Our target is a RapH N-terminal domain-containing protein from Bacillus, possibly just one domain of it: MGTIAAPVVGQKINEWYRHIKRLNVTDAEILRNEVKNELDLMEEDEQVVLYFQLMEFRHEQMLEYVNPSKNTVNKADYLRAVEGEGKRLTGIMEYYFNFFRGMYEFSKGEYIKSYYILSLCRKKT

Our starting design is a 75-residue minibinder: DLPIMRELLDRLEELDKKLNPDTTESEAIKAAFDLAEKVLKENKSDSPKVRKVLKTLAFQFIPEVLSSGKVRPDN

Backbone model:
């Protein structure tokens, strides 16, 4: 019996994201399940949990693109959950939150708002 | 339509490989949206839903450009 190190889980979430971006649904679903299982065994890490929650939003967005007849309203709920828990988002998590929120606003047609949100991501470079 | 979406993603990946300091951030972003329109035209798609998805996929390329350090910042 052992605890999984948080960076190990974080790297698996990175792999999950790579498949999401390519719309590799089957691989993304496999990795999502692996991450969920590993989170239960992971040492406590608030940032990796927030990263997982953000990636859940991206995963649902991917599913909507591939099969638009599956109408789920929980995508906005994923973002609101992170906002409610992560008032003190910092560093890389703040970057990902703003990026994914910008993508969400873009998908809703809020282009000016989405572009402003994404401009905040530039401070990391 | 998944094949059209994957075609755009392939072309965006090729664009990303070609980014260099001779390209500005605005030029790279415009190229991404131009690819989305080109893929729509080549596949003769007039679906508003497909157009919206392709533009959103091009939009996700923006953070890669802005954070990559591969391209020249705008003036």
């Amino acid at each position: 019996m052992g605890t999984i190190a948080a960076p190990v889980v974080g790297q698996k979430i990175n792999e999950w994201y790579r498949h999401i971006k390519r719309l590799n649904v089957t691989d993304a679903e496999i990795l999502r399940n692996e991450v969920k299982n590993e989170l239960d065994l992971m040492e406590e890490d608030e940032q990796v949990v927030l990263y997982f929650q953000l990636m859940e939003f991206r995963h649902e967005q991917m599913l909507e693109y591939v099969n638009p007849s599956k109408n789920t309203v929980n995508k906005a709920d994923y973002l609101r959950a992170v906002e409610g828990e992560g008032k003190r988002l910092t560093g890389i998590m703040e970057y990902y939150f703003n990026f994914f929120r910008g993508m969400y606003e873009f998908s809703k047609g809020e282009y000016i708002k989405s572009y402003y949100i994404l401009s905040l991501c530039r401070k990391k470079t | 339509d998944l094949p059209i979406m994957r075609e755009l993603l392939d072309r965006l990946e090729e664009l990303d490989k070609k980014l260099n300091p001779d390209t500005t951030e605005s030029e790279a972003i415009k190229a991404a949206f131009d690819l989305a329109e080109k893929v729509l035209k080549e596949n003769k798609s007039d679906s508003p839903k497909v157009r919206k998805v392709l533009k959103t996929l091009a939009f996700q390329f923006i953070p890669e450009v802005l954070s990559s350090g591969k391209v020249r910042p705008d003036n």

The site is mostly helical. The binder's first helix lies against target R22 and L23, its second reaches F106 and R122, and its third crosses a largely hydrophobic surface that includes Y65, F99, M103, F106 and L118. All the structures and changes in binding here come from computation, not measurement. Each mutation is made on the best design so far and compared with it.

## Trial 1: R6E

We begin in the first helix, where glutamate replaces R6, a hydrogen-bond partner of the target's L23 backbone. Predicted binding is weaker. The variant has no reliable pose, so we can only suspect that losing this bond matters in the starting design.

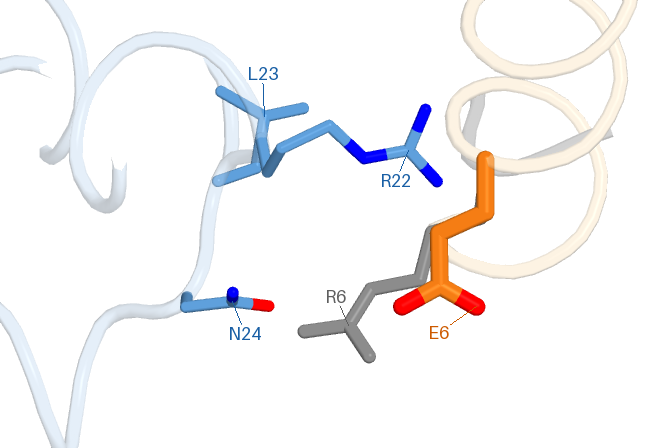
R6E beside target R22, L23 and N24, with the old side chain gray, the new one orange and target residues blue. Dashes in these pictures mark polar contacts in a single prediction; the description keeps to bonds found in a majority of the models.

## Trial 2: E13W

Further along that helix, E13 forms a salt bridge with target R22. Tryptophan here weakens predicted binding. Its placement is uncertain, but a neutral ring cannot supply the charge pairing, which may explain the loss.

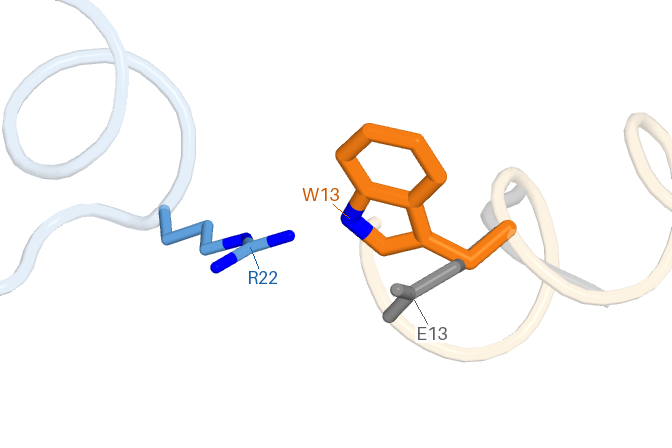
E13W shown with target R22.

## Trial 3: E25D

In the second helix, E25 pairs with target R122, and aspartate keeps its charge on a shorter side chain. Predicted binding comes out weaker. Reduced reach is one possibility, but without a trustworthy pose the cause stays open.

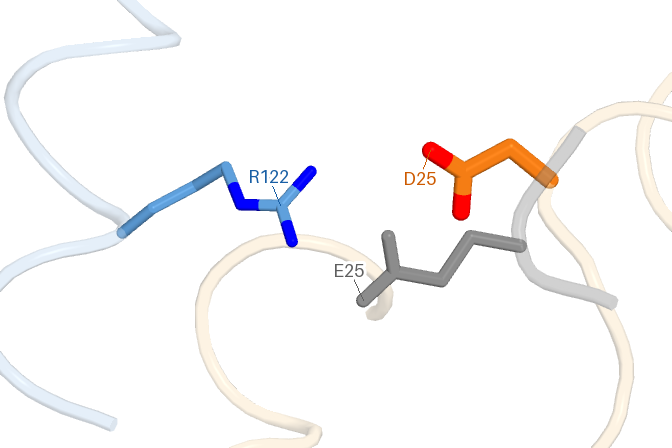
E25D near target R122, with the variant laid onto the earlier design's pose.

## Trial 4: D10K

This mutation reverses the charge of D10, the first helix's other salt-bridge partner for target R22. The result is weaker predicted binding. The geometry is unresolved, though repulsion between lysine and arginine is a plausible reason.

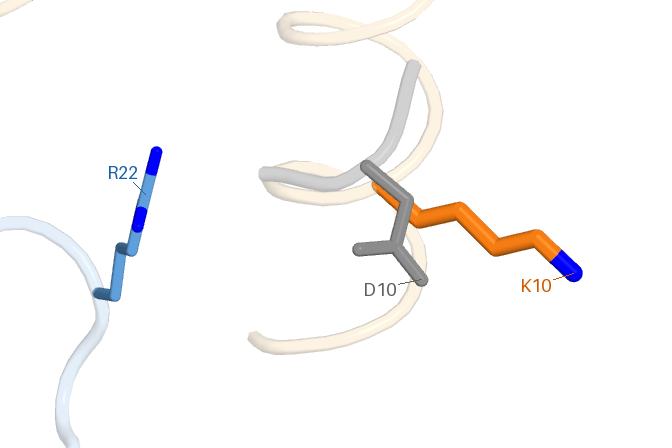
D10K alongside target R22.

## Trial 5: L9R

Arginine now replaces L9, which rests against target R22 and L23 and hydrogen-bonds to R22 through its backbone. Predicted binding is far weaker. No dependable pose emerges, but a positive charge probably suits neither the nonpolar contact nor the neighboring target arginine.

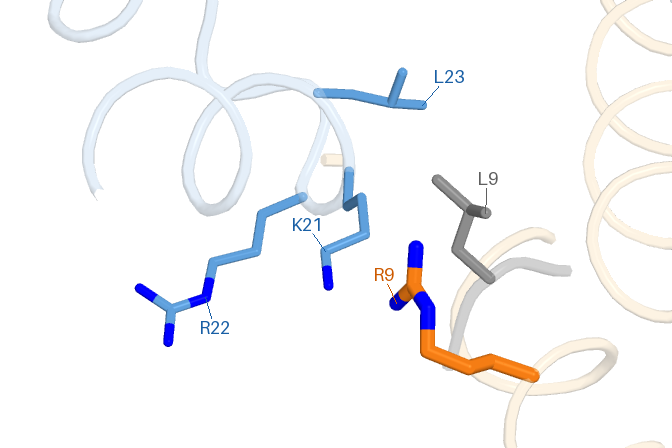
L9R with target K21, R22 and L23.

## Trial 6: E64W

Moving to the third helix, binder E64, which forms a salt bridge with target K21, becomes tryptophan. Predicted binding weakens. We cannot place this variant with confidence, so the lost charge and the added bulk both remain candidates.

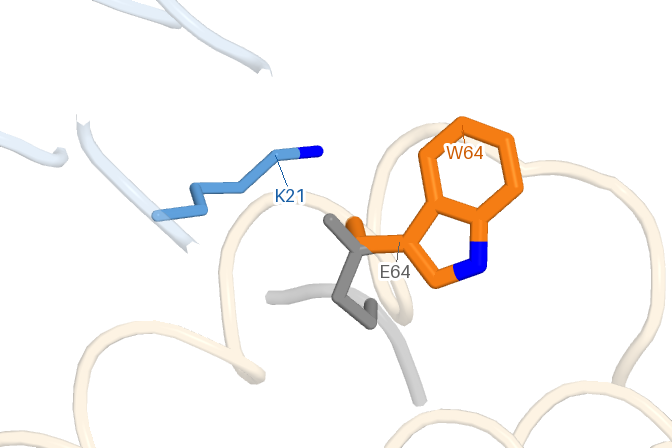
Binder mutation E64W next to target K21.

## Trial 7: F59Y

Binder F59 nestles among target G102, M103, F106 and L118, and tyrosine adds a hydroxyl to its ring. Predicted binding is about the same. The new residue leaves G102, touches Y115 and hydrogen-bonds to target S114, while binder L9 loses its hydrogen bond. The new bonds may only repay the cost of taking a hydroxyl out of water. We stay with the starting design.

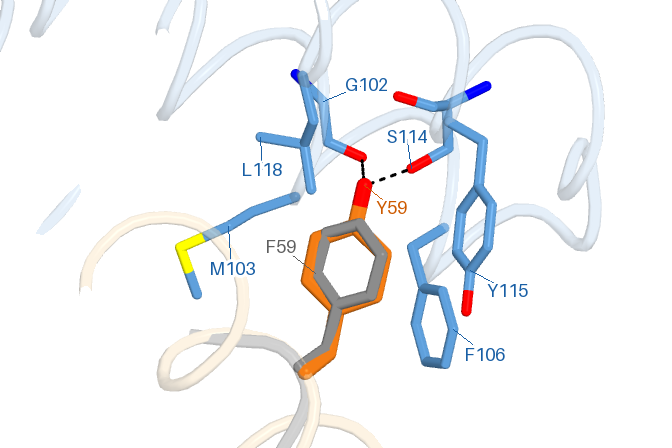
F59Y among target G102, M103, F106, S114, Y115 and L118.

## Trial 8: K49H

Histidine replaces K49, a third-helix residue with no consistent target contact. Predicted binding is stronger, and K49H is carried forward. H49 hydrogen-bonds to the backbone of target Y65 and lies against Y65 and P68. Its compact ring seems to extend the interface where the flexible lysine does not settle.

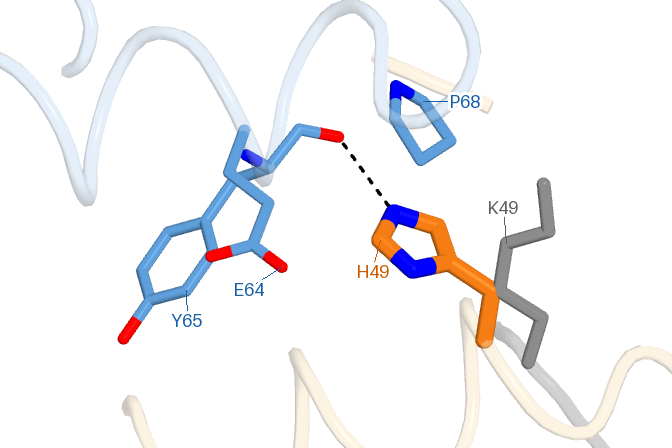
K49H near target E64, Y65 and P68.

## Trial 9: Q60G

On the same helix, Q60 hydrogen-bonds to target R58 and contacts F99 and M103. Glycine removes its side chain altogether. Predicted binding strengthens, so Q60G joins K49H. G60 only grazes F99 and M103, while binder T56 shifts from target Y65 to M103 and binder I62 meets Y115. Glycine usually destabilizes helices, but here the room it frees may let this one sit better.

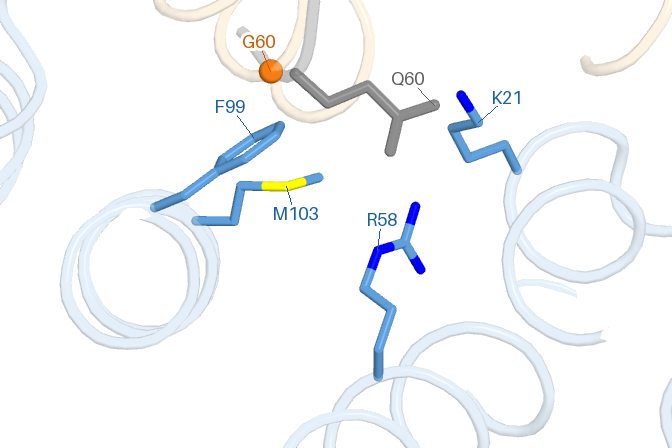
Q60G with target K21, R58, F99 and M103.

## Trial 10: T56L

One turn away, T56, now against target M103 and F106, becomes leucine. This makes predicted binding far weaker, and threonine stays. L56 touches Y65, F106 and S107 but not M103, and binder F33 loses F106. The larger side chain probably disturbs a close fit, despite being more hydrophobic.

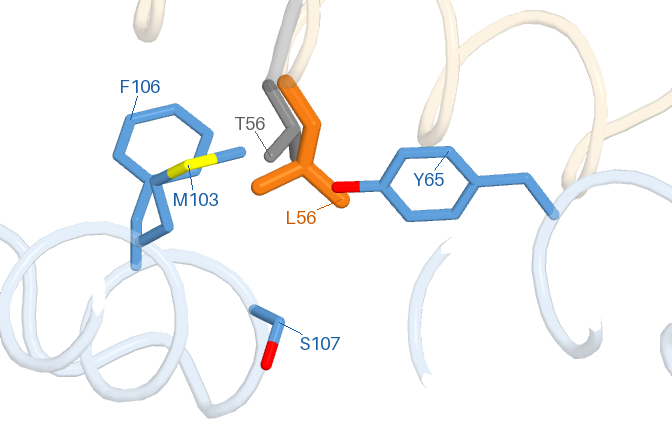
T56L amid target Y65, M103, F106 and S107.

## Trial 11: P63V

Valine replaces P63, which contacts target Y95, F99 and L118 from within the third helix. Predicted binding is far stronger, and the best design so far now includes P63V. V63 keeps F99 and L118 and trades Y95 for C121. Binder K52, E64 and S67 gain contacts with S107, F99 and Y95 respectively, although T56 and I62 lose some. Valine restores the backbone NH that proline lacks, so a more regular helix and a better hydrophobic fit may both contribute.

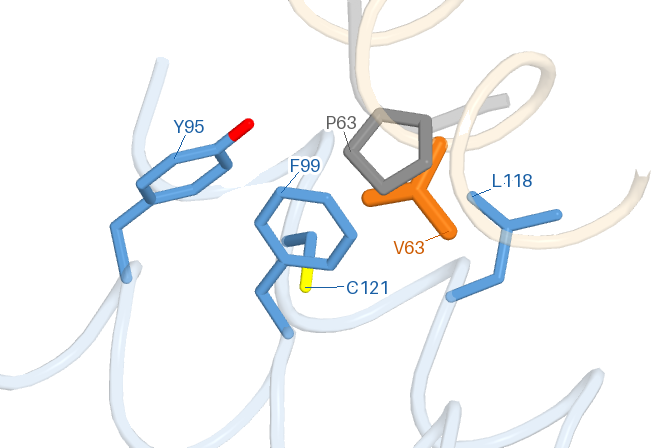
P63V with target Y95, F99, L118 and C121.

## Trial 12: K55W

Binder K55, which leans on target F106, changes to tryptophan. Predicted binding hardly moves, and we keep lysine. W55 touches the same residue and finds no further partner, so its extra surface apparently goes unused.

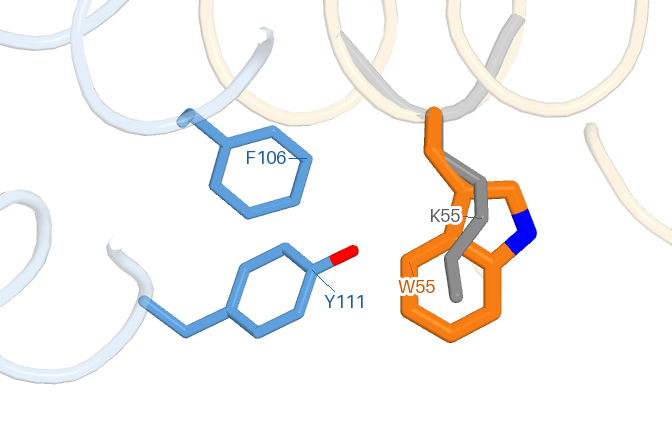
K55W beside target F106 and Y111.

## Trial 13: E25R

We return to E25 and its salt bridge with target R122, this time substituting arginine. Predicted binding is essentially unchanged, and glutamate stays. R25 has no lasting target contact, binder L66 loses R122, and binder S67 gains a hydrogen bond to Y95. The bridge looks dispensable here. The milder E25D may have cost more because the starting design has less support elsewhere.

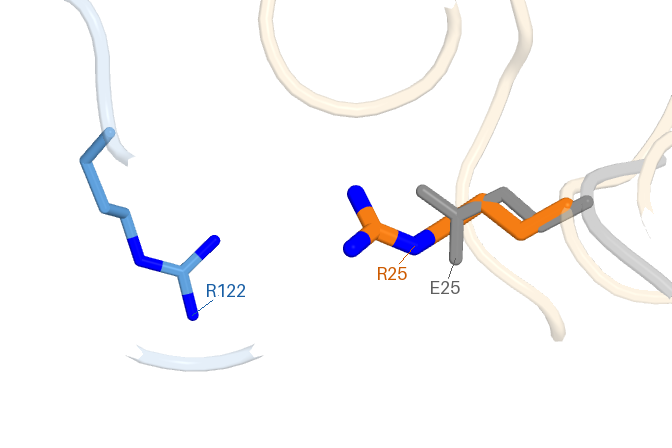
E25R shown with target R122.

## Trial 14: L9I

Binder L9, still against target R22 and L23, becomes its isomer isoleucine. Predicted binding holds about level, so leucine remains. I9 keeps both contacts. Together with L9R, this suggests that nonpolar character matters more than branching, although the two were tried on different designs.

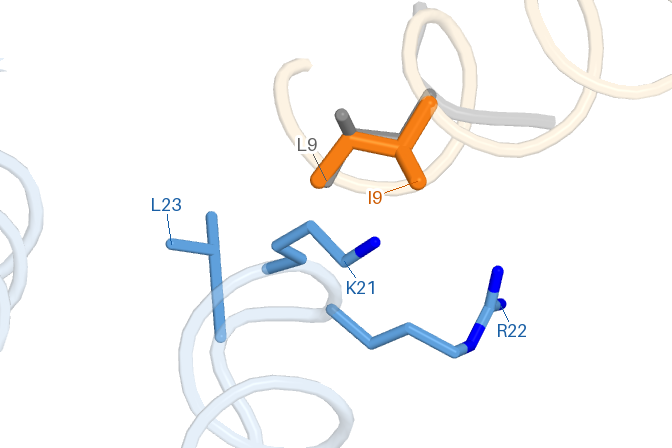
L9I near target K21, R22 and L23.

## Trial 15: R6W

Tryptophan takes the place of R6, which hydrogen-bonds to the backbone of target L23. We see no real change in predicted binding, and the mutation is set aside. W6 bonds to the backbone of target R22 instead, plausibly an even exchange.

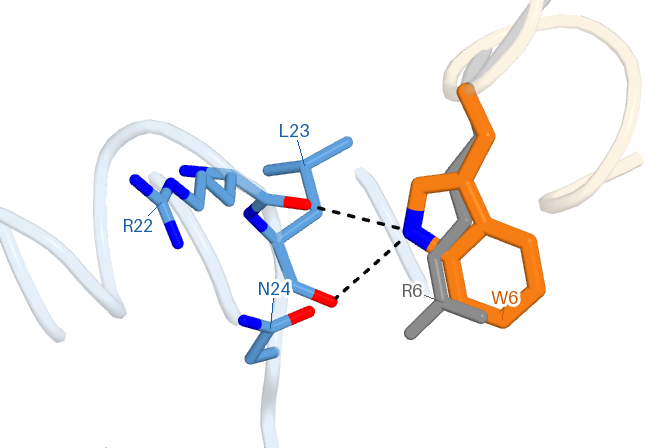
R6W alongside target R22, L23 and N24.

## Trial 16: S67A

In the third helix, S67 touches target Y95, and alanine removes its hydroxyl. Predicted binding stays much as it was, so serine is retained. A67 still meets Y95, suggesting that the hydroxyl adds little. Binder I62 gains contact with target L118, and L66 forms a backbone hydrogen bond with target K123, without evident benefit.

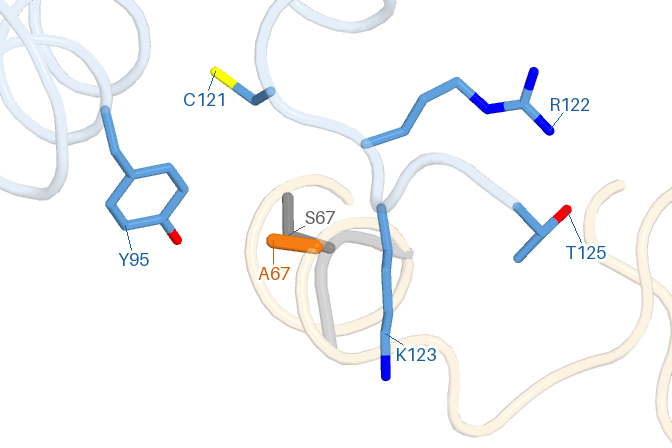
S67A with target Y95, C121, R122, K123 and T125.

## Trial 17: R6E

Glutamate again replaces R6, the partner of target L23's backbone, now with K49H, Q60G and P63V present. Predicted binding is about the same, and arginine stays. E6 loses the hydrogen bond and only brushes target R22. This same mutation weakens predicted binding in the starting design, so the altered third helix may make that bond less necessary.

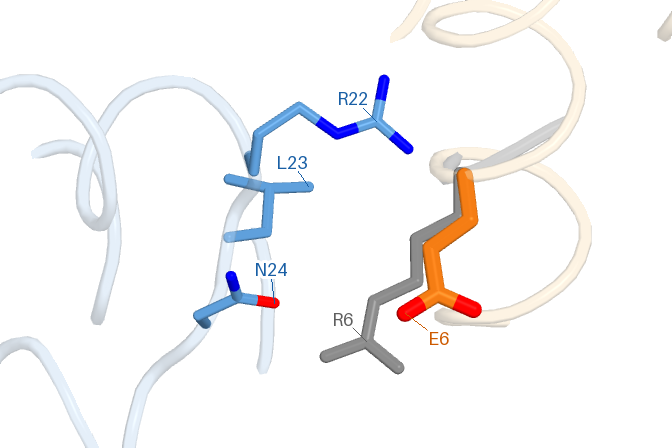
R6E beside target R22, L23 and N24.

## Trial 18: F33R

In the second helix, F33 rests on target F106 and is mutated to arginine. Predicted binding shows little difference, and we keep phenylalanine. R33 hydrogen-bonds to target Y115 instead, perhaps offsetting the lost aromatic contact.

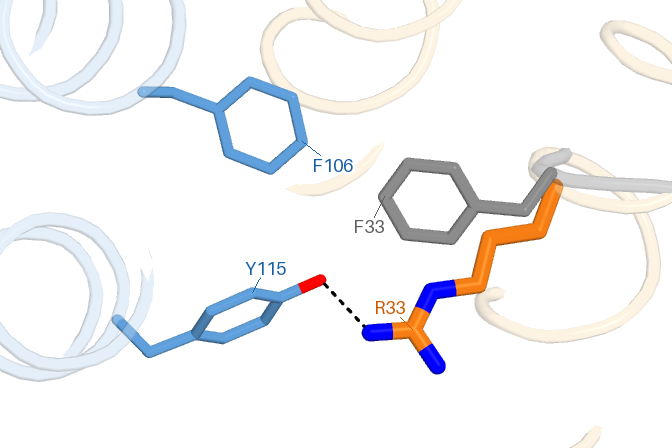
F33R with target F106 and Y115.

## What this target wants

The best design overall carries K49H, Q60G and P63V, with a confidently modelled interface and far stronger predicted binding than the start: DLPIMRELLDRLEELDKKLNPDTTESEAIKAAFDLAEKVLKENKSDSPHVRKVLKTLAFGFIVEVLSSGKVRPDN

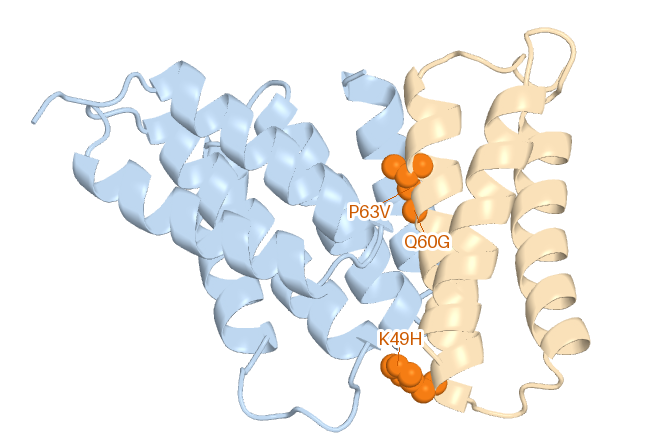
The whole final complex, with the target pale blue, the binder pale orange and side chains that differ from the start as orange spheres.

The predictions favor a third helix fitted closely to the target's hydrophobic surface. That means an aromatic ring at binder position 59 against target M103, F106 and L118, and valine rather than proline at 63 against F99, L118 and C121. It also means histidine at 49 beside target Y65 and P68, and small residues in between: threonine at 56 and glycine at 60.

Around that core, they favor leucine or isoleucine at 9 against target R22 and L23, acidic residues at 10 and 13 for R22, and glutamate at 64 for K21, though those acids were tested only in the starting design. Positions 6, 25, 33, 55 and 67 tolerate the substitutions tried once all three retained mutations are present.

The predictions argue against positive charge at 9 or 10, tryptophan in place of the salt bridges at 13 and 64, and extra bulk at 56. On this surface, how well a side chain fits appears to count for more than how large or hydrophobic it is.